# A minibinder against a bacterial transporter ATP-binding protein

The surface this binder covered combined greasy side chains, exposed loop backbone and scattered charges. It belonged to the ATP-binding protein of a bacterial branched-chain amino acid transport system.

Target sequence: MNILEVKNVRAGYDPEVDVLCGVSLEIADMECVAMIGANGAGKSSLLKSISGIVKIKSGEILFRGERIDNLQPHQIVEKGIIQVPEEGGTFDTLTIEENLNISCHRKIAKEKRKENIETVYHFFPILKTKRNDLAKSLSGGQRKMLAVGKAIMGCPELLLLDDISMGLAPKVVEELYDMLKKLTNQLNVPVIIVEQIVEIALDFAERGYVMTQGNIALKGSSQELLQTEEVKKIYIGM

Starting binder, 72 residues in four helices: MSEKEERKFLLENAAVALIYFGKKEVRELAKEAKKDEKLLKEAAEDFNEVFEDLDKRRLESIFKEVEEVLRK

This is the structural model for those sequences.
């Protein structure tokens, strides 16, 4: 059964210009799926459409069989669709532990706060070590760990990763994704990854979608896509 | 609703949004929220619940940080 279905979605910031030009995809329960493509292909706009930040012009978005494309972002978050953004999402002037605690907005998240914070500290021990330090003291990689931790505190039913490797050194990215894989497997949380680093995304995901100019150009298993010349062109032509 | 009150609700709305979204998304959401008085009042309730344990100095820092996010 699919946890998420995107059906023939058109969207854009300008009434006369579409960024998503009839996108269809699905994500099965407990599945990790990659969305790859060049900058401007529509990847972030797709995540924003799922999150309710961008209203779709036509089509449908279904979560567990219910339409969500008519909901406000806070209502979508209440369903457990939670994003780790490309940039921001933490409060520099709050401590690390305060940042984690305020992410327990949903009722279920409040009930599981103690359990979830221990899980976050287990997977990201540096956050526990620095739990009383202000978030502004963190390195870029540690900030991303905090952003992931905040998302976990929200008790996600579906996790959206929006280009989280941006601006990070390769070794830091590797460590982040290793921890993320273990974490999401332990919690059985389905994941959509939007990434520009093709190998990282397809190594993390079981299968993927290749976006080009607002459309799905290709789909397949991660192994099949890694062998595809069209995917290699996206990687080289960045 | 007074201008001072409206501004406070806008900052509270943006602070709640920043819990879950990035800076760019929060700016987009703030533009739409400005025209929705019911949404702003609901966000103020959420803000008070989420940030209830912070003292006034920390709350002022939150508002200052959020103002910077909303600035172009």
């Amino acid at each position: 059964m699919n946890i998420l279905e995107v059906k023939n979605v058109r969207a854009g910031y300008d009434p006369e210009v579409d960024v998503l030009c009839g996108v269809s995809l699905e994500i099965a329960d407990m599945e990790c799926v990659a969305m790859i493509g060049a900058n401007g292909a529509g990847k972030s706009s797709l995540l924003k459409s799922i999150s309710g930040i961008v209203k779709i012009k036509s089509g449908e978005i279904l979560f567990r069989g219910e339409r969500i494309d008519n909901l406000q972002p806070h209502q979508i978050v209440e369903k457990g669709i939670i994003q780790v953004p490309e940039e921001g999402g933490t409060f520099d002037t709050l401590t690390i532990e305060e940042n984690l605690n305020i992410s327990c907005h949903r009722k279920i998240a409040k009930e599981k706060r103690k359990e979830n914070i221990e899980t976050v500290y287990h997977f990201f021990p540096i956050l526990k070590t620095k739990r009383n330090d202000l978030a502004k003291s963190l390195s870029g990689g540690q900030r991303k760990m905090l952003a992931v931790g905040k998302a976990i505190m929200g008790c996600p039913e579906l996790l959206l990763l929006d280009d989280i490797s941006m601006g990070l050194a390769p070794k830091v990215v590797e460590e982040l994704y290793d921890m993320l894989k273990k974490l999401t497997n332990q919690l059985n949380v389905p994941v959509i990854i939007v990434e520009q680093i093709v190998e990282i995304a397809l190594d993390f995901a079981e299968r993927g979608y290749v976006m080009t100019q607002g459309n799905i150009a290709l789909k397949g298993s991660s192994q099949e896509l890694l062998q595809t010349e069209e995917v290699k062109k996206i990687y080289i032509g960045m | 609703m007074s201008e001072k009150e409206e501004r406070k609700f806008l900052l509270e709305n943006a602070a709640v949004a920043l819990i879950y979204f990035g800076k760019k998304e929060v700016r987009e959401l703030a533009k739409e929220a400005k025209k929705d008085e019911k949404l702003l009042k609901e966000a103020a309730e959420d803000f008070n619940e989420v940030f209830e344990d912070l003292d006034k100095r920390r709350l002022e820092s939150i508002f200052k940080e959020v103002e910077e996010v909303l600035r172009k």

All structures and all shifts in binding were computed, and none was checked by experiment. Each trial made substitutions in the incumbent, the best design up to that point. Substituted residues always belong to the binder, and the partners they touched belong to the target.

## Around the target's Phe91

Trial 1 put lysine in place of Leu18, which lay against the target's Phe91, and serine in place of Gly22, which grazed Pro85 and Glu87 to Gly89. The variant ranked higher and became the incumbent. Lys18 kept the Phe91 contact and added a hydrogen bond to the backbone of Thr90, while Ser22 touched the target only lightly. Lysine's greasy stem and polar tip may suit a ring beside exposed backbone, although neither substitution was tested alone and the binder's Ile19 and Lys23 lost hydrogen bonds.

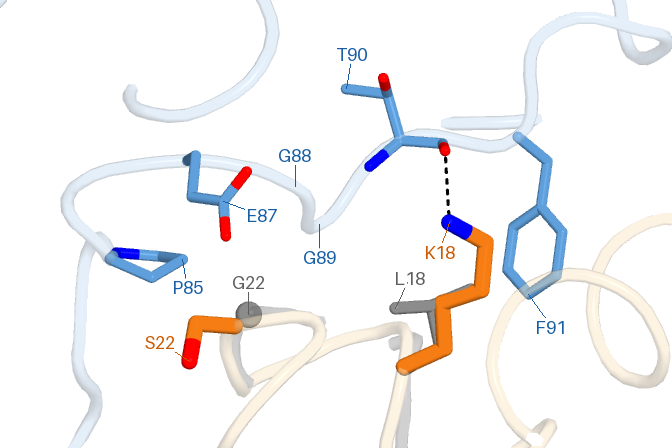
Lysine at 18 and serine at 22 near the target's Glu87, Thr90 and Phe91, with old side chains gray, new ones orange and target residues blue. Here and below, any dashes link polar atoms that lie close in one sampled model; a bond that most other predictions lack is treated as absent in the text.

Trial 2 used threonine in place of Ile19, which rested on Ile102 and Ser103, and alanine in place of Glu65, which touched Phe91 and hydrogen-bonded to Asp92 and Thr93. Predicted binding was greatly reduced, and no reliable pose emerged. Glu65 sat near the like charge of Asp92, but its hydrogen bonds may have outweighed that cost; threonine also offered less greasy surface.

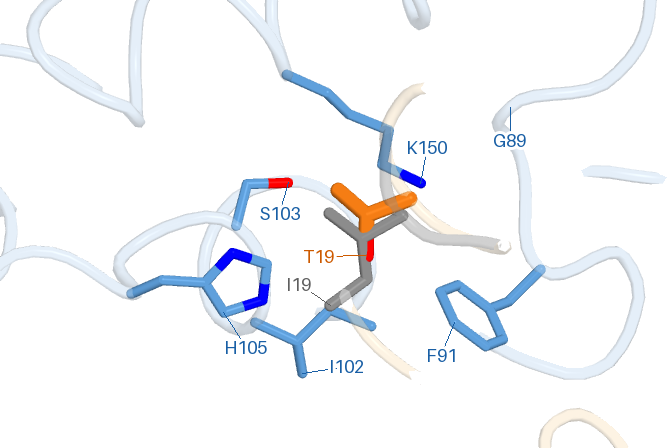
Threonine at 19 with the target's Phe91, Ile102 and Ser103.

Trial 3 placed leucine at Phe51, which contacted Phe91 and Ile102, phenylalanine at Ser61, which lay on Thr93, and lysine at Glu65, the partner of that same loop. The result was far inferior by the score, with its placement uncertain. Lysine might seem a match for Asp92, but it cannot accept hydrogen bonds from backbone amides as glutamate can. Losing the ring at 51 could also have mattered.

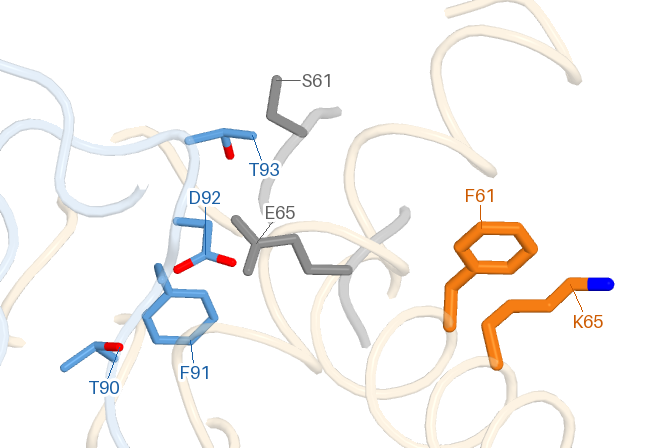
Lysine at 65 and phenylalanine at 61, overlaid on the earlier pose by the target's Phe91, Asp92 and Thr93.

## The central patch and its flanks

In trial 4, tryptophan went in place of Ile19, next to Ile102 and Ser103, and isoleucine in place of Tyr20, which leaned on Val77. The variant ranked much lower and could not be docked with confidence. Both positions stayed hydrophobic, which suggested that shape mattered as well as greasiness.

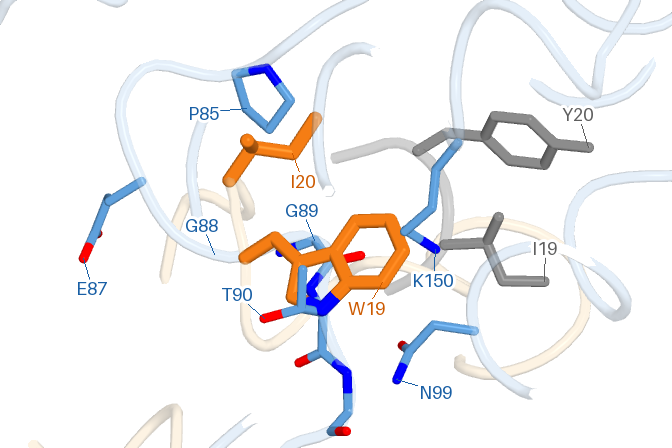
Tryptophan at 19 and isoleucine at 20, overlaid on the earlier pose near the target's Pro85, Phe91 and Lys150.

Trial 5 introduced tyrosine in place of Lys23, methionine in place of Glu28 and lysine in place of Leu54. The old residues had, respectively, brushed Glu87, hydrogen-bonded to Tyr13 while touching Ile53, and rested on Leu94 and Glu98. Predicted binding was sharply reduced. With no dependable model of the complex, the cause stayed open, though a charge beside Leu94 was one candidate.

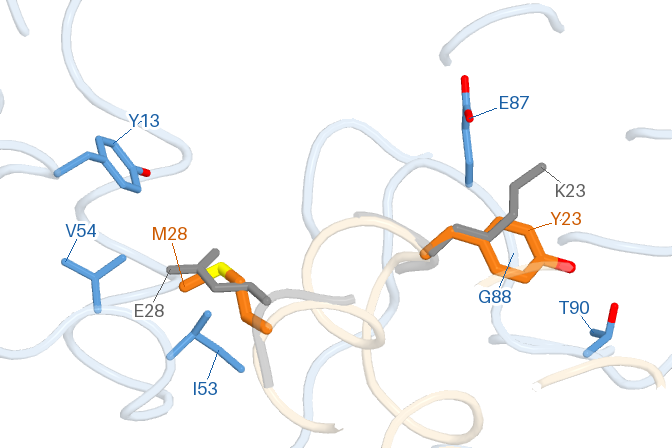
Methionine at 28 and tyrosine at 23 near the target's Tyr13, Ile53 and Glu87.

Trial 6 tried threonine in place of Tyr20, the neighbor of Val77, and glutamate in place of Asp46, which lay against His105. This design was markedly inferior by the score and had no settled pose. The acid kept its charge, so the lost ring was perhaps the likelier cause.

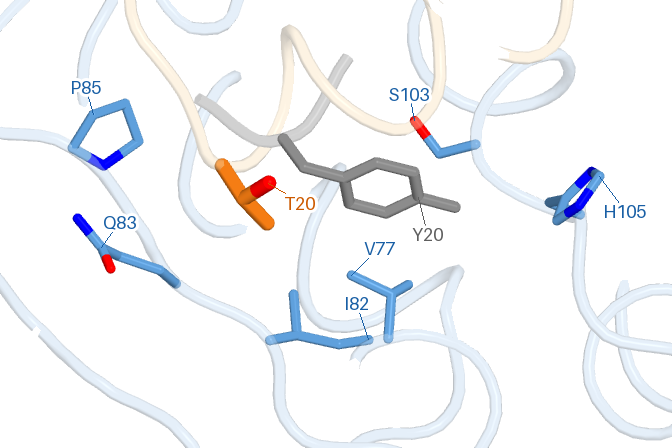
Threonine at 20 facing the target's Val77, Ile82 and His105.

Trial 7 set aspartate in place of Tyr20 and leucine in place of Phe21, rings that covered Val77 and the Ile53 and Pro73 pair, respectively. It ranked far lower, without a trustworthy pose. Removing both rings probably left this nonpolar patch poorly covered, and a charge would be costly to bury there.

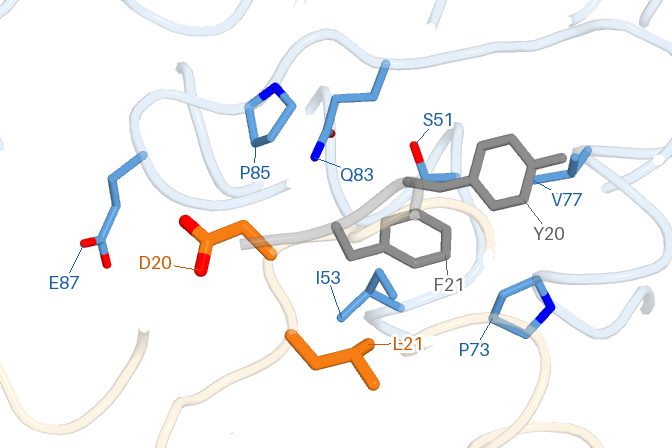
Aspartate at 20 and leucine at 21, overlaid on the earlier pose by the target's Ile53, Pro73 and Val77.

Trial 8 brought tyrosine in place of Ser22, which skimmed Gln83, Pro85 and Glu87, and asparagine in place of Ser61, beside Thr93. Predicted binding was heavily reduced and the placement was unresolved. Position 22 lies in a binder loop close to the target, where a large ring may not fit.

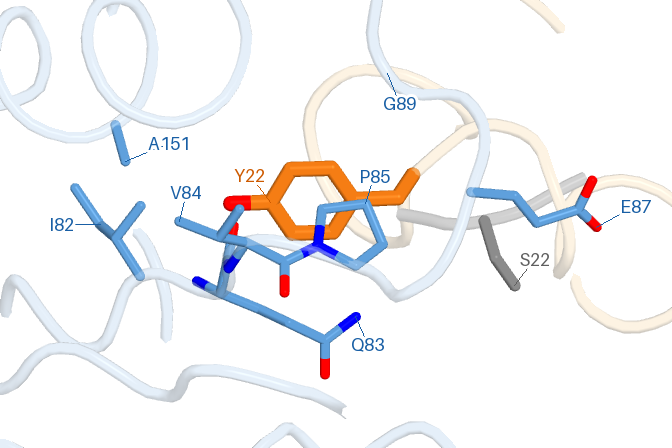
Tyrosine at 22, overlaid on the earlier pose among the target's Gln83, Pro85 and Glu87.

Trial 9 had glutamate in place of both Ile19 and Leu29, and asparagine in place of Asp46. These had touched Ile102 and Ser103, Ile53 and Pro73, and His105, respectively. The variant ranked far below the incumbent. The binder shifted, none of the new residues held a steady contact, and its Glu28 left Tyr13 and Ile53. Charging two hydrophobic contact points plausibly dislodged it.

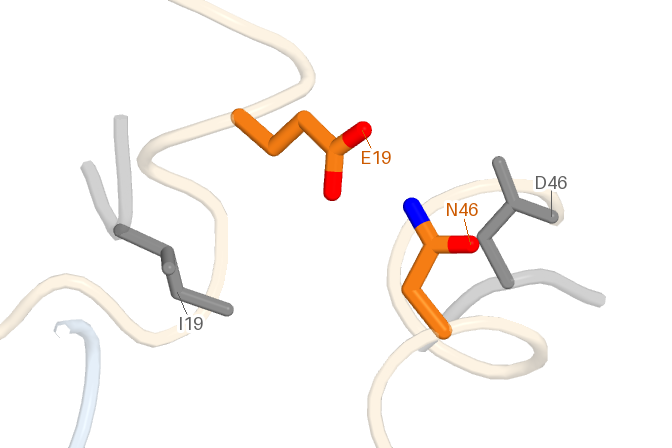
Glutamate at 19 and asparagine at 46, with the old binder laid onto the new pose and no target residue near enough to draw.

In trial 10, arginine stood in place of Lys18, the partner of Thr90 and Phe91, and isoleucine in place of Ser22, lightly touching the stretch around Pro85. The design was much inferior by the score, with no convincing pose. Crowding at 22 would fit this result, though arginine's broader tip could also have been responsible.

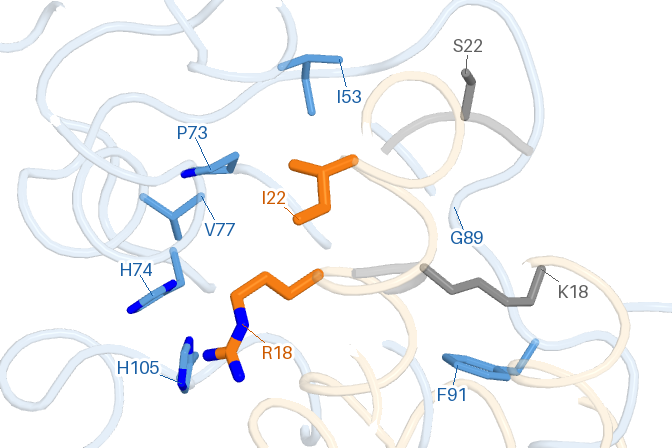
Arginine at 18 and isoleucine at 22, overlaid on the earlier pose, with the target's Pro73, Val77 and Phe91.

Trial 11 tested histidine in place of Tyr20, on Val77, and tyrosine in place of Glu65, which hydrogen-bonded to Asp92 and Thr93. Predicted binding was greatly reduced, and the binder found no clear position. Histidine kept a ring at 20, but a smaller, more polar one, and tyrosine probably could not reproduce the carboxylate's bonds.

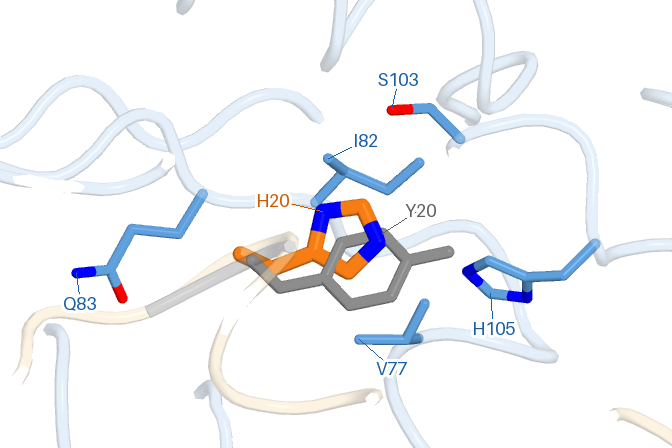
Histidine at 20 beside the target's Val77, Ile82 and His105.

## The Ile53 and His105 sides

Trial 12 put leucine in place of Glu28, which engaged Tyr13 and Ile53, and aspartate in place of Glu49, which formed a salt bridge with Lys110. Predicted binding was essentially unchanged, and the incumbent stayed. Both new residues only grazed those partners, while the binder's Ile19 regained a backbone hydrogen bond to the target's Lys150. The two lost polar bonds appeared dispensable, or were offset by that gain.

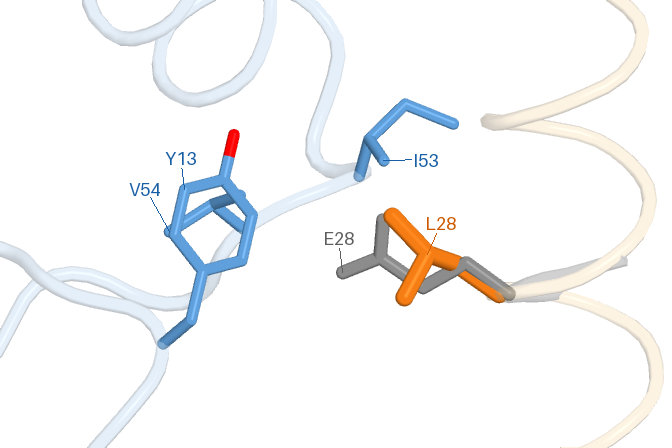
Leucine at 28 near the target's Tyr13, Ile53 and Val54.

Trial 13 combined lysine in place of Glu6, which had no steady partner, phenylalanine in place of Tyr20, on Val77, and isoleucine in place of Leu29, on Ile53 and Pro73. It was superior by the score, and all three were carried forward in the new incumbent. Phe20 reached Ile82 and His105 as well as Val77, Ile29 kept the old contacts, and Lys6 made no lasting one. The binder's Phe21 gained a contact with the target's Ser51, and the Ile19 bond to Lys150 returned. Dropping the hydroxyl may have let the ring settle into nonpolar surroundings, although no substitution was isolated.

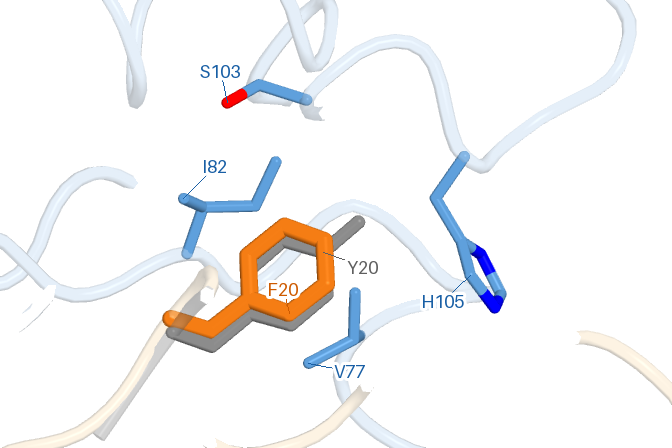
Phenylalanine at 20 with the target's Val77, Ile82 and His105.

## The rim of the interface

Trial 14 used serine in place of Asp46, on His105, valine in place of Arg58, which touched Leu94 and paired with Glu98, and lysine in place of Ser61, barely reaching Thr93. It ranked about level and was not kept. Ser46 merely brushed His74 and Val58 retained only Leu94, but Lys61 lay along Thr93 and Leu94. New packing may have balanced the lost salt bridge.

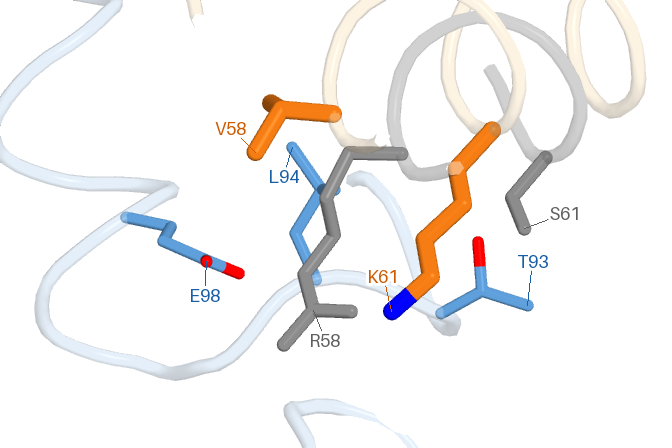
Valine at 58 and lysine at 61 by the target's Thr93, Leu94 and Glu98.

Trial 15 placed lysine at Glu25, which touched Ile53 and hydrogen-bonded to Gln83 near the like charge of Asp162, and aspartate at Glu49, the partner of Lys110. The variant ranked much lower and lacked a credible pose. Since Asp49 had been tolerated in trial 12, suspicion fell on Lys25, which may have lost the Gln83 bond or been repelled by the target's nearby Lys48.

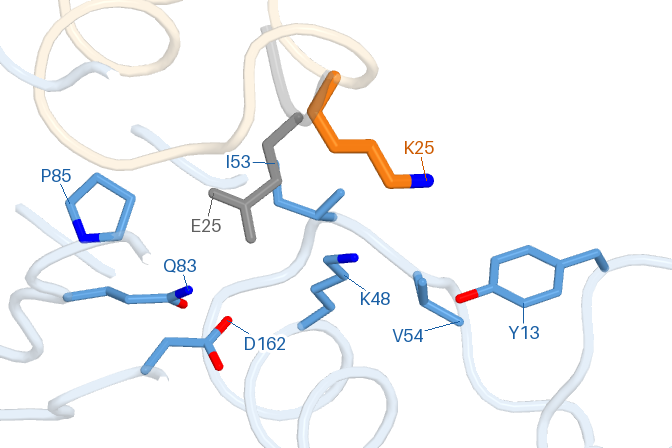
Lysine at 25 among the target's Lys48, Gln83 and Asp162.

Trial 16 tried aspartate in place of Glu42, which grazed His74, and valine in place of Ile62, which rested on Phe91 and Leu94. Predicted binding was about unchanged, so the incumbent remained. Both shorter residues kept the same partners, probably explaining the tolerance.

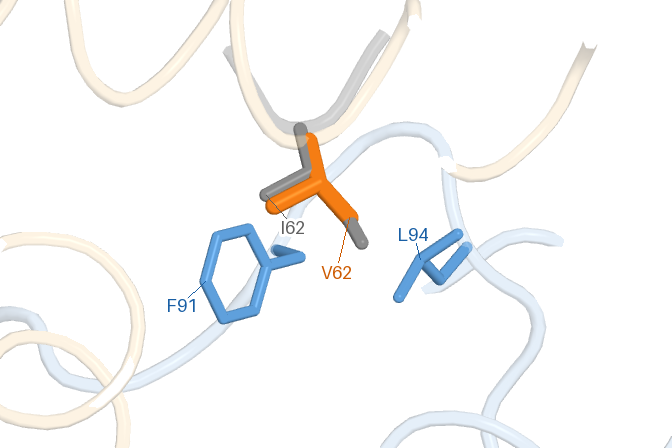
Valine at 62 against the target's Phe91 and Leu94.

Trial 17 introduced phenylalanine in place of Ser22, on Glu87, valine in place of Ile29, on Ile53 and Pro73, and aspartate in place of Glu49, paired with Lys110. It was far inferior by the score, and no firm pose was found. Bulk at 22 was again a suspect, although valine might also have reached its partners poorly.

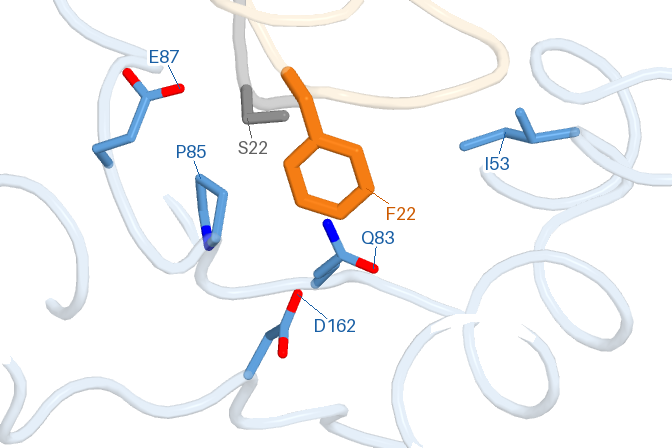
Phenylalanine at 22, overlaid on the earlier pose near the target's Gln83, Pro85 and Glu87.

## What the surface favored

The best design came from trial 13. It ranked higher than the start, had a confidently predicted interface, and carried Lys6, Lys18, Phe20, Ser22 and Ile29.

Final sequence: MSEKEKRKFLLENAAVAKIFFSKKEVREIAKEAKKDEKLLKEAAEDFNEVFEDLDKRRLESIFKEVEEVLRK

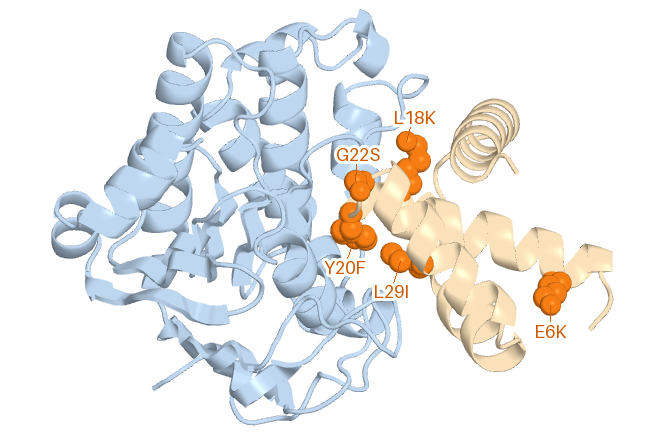
The final complex, with the target pale blue, the binder pale orange and side chains that differ from the start as orange spheres.

The predictions favored a nonpolar center: binder phenylalanines at 20 and 21 over the target's Val77, Ile82, Ile53 and Pro73, with leucine or isoleucine at 29. Ile19, Val50 and Phe51 covered the target's Ile102, and isoleucine or valine at 62 met its Phe91 and Leu94. Around this center, the favored designs had Lys18 bonded to the target's Thr90 backbone, Glu65 to its Asp92 and Thr93, and Glu25 to its Gln83. The salt bridges from binder positions 49 and 58 looked more negotiable.

Because substitutions always came in groups, the cautions are inferences. The predictions argued against bulk at 22, small or polar replacements at 20, exchanging Ile19, and swapping out Glu25 or Glu65 merely because a like charge lay nearby.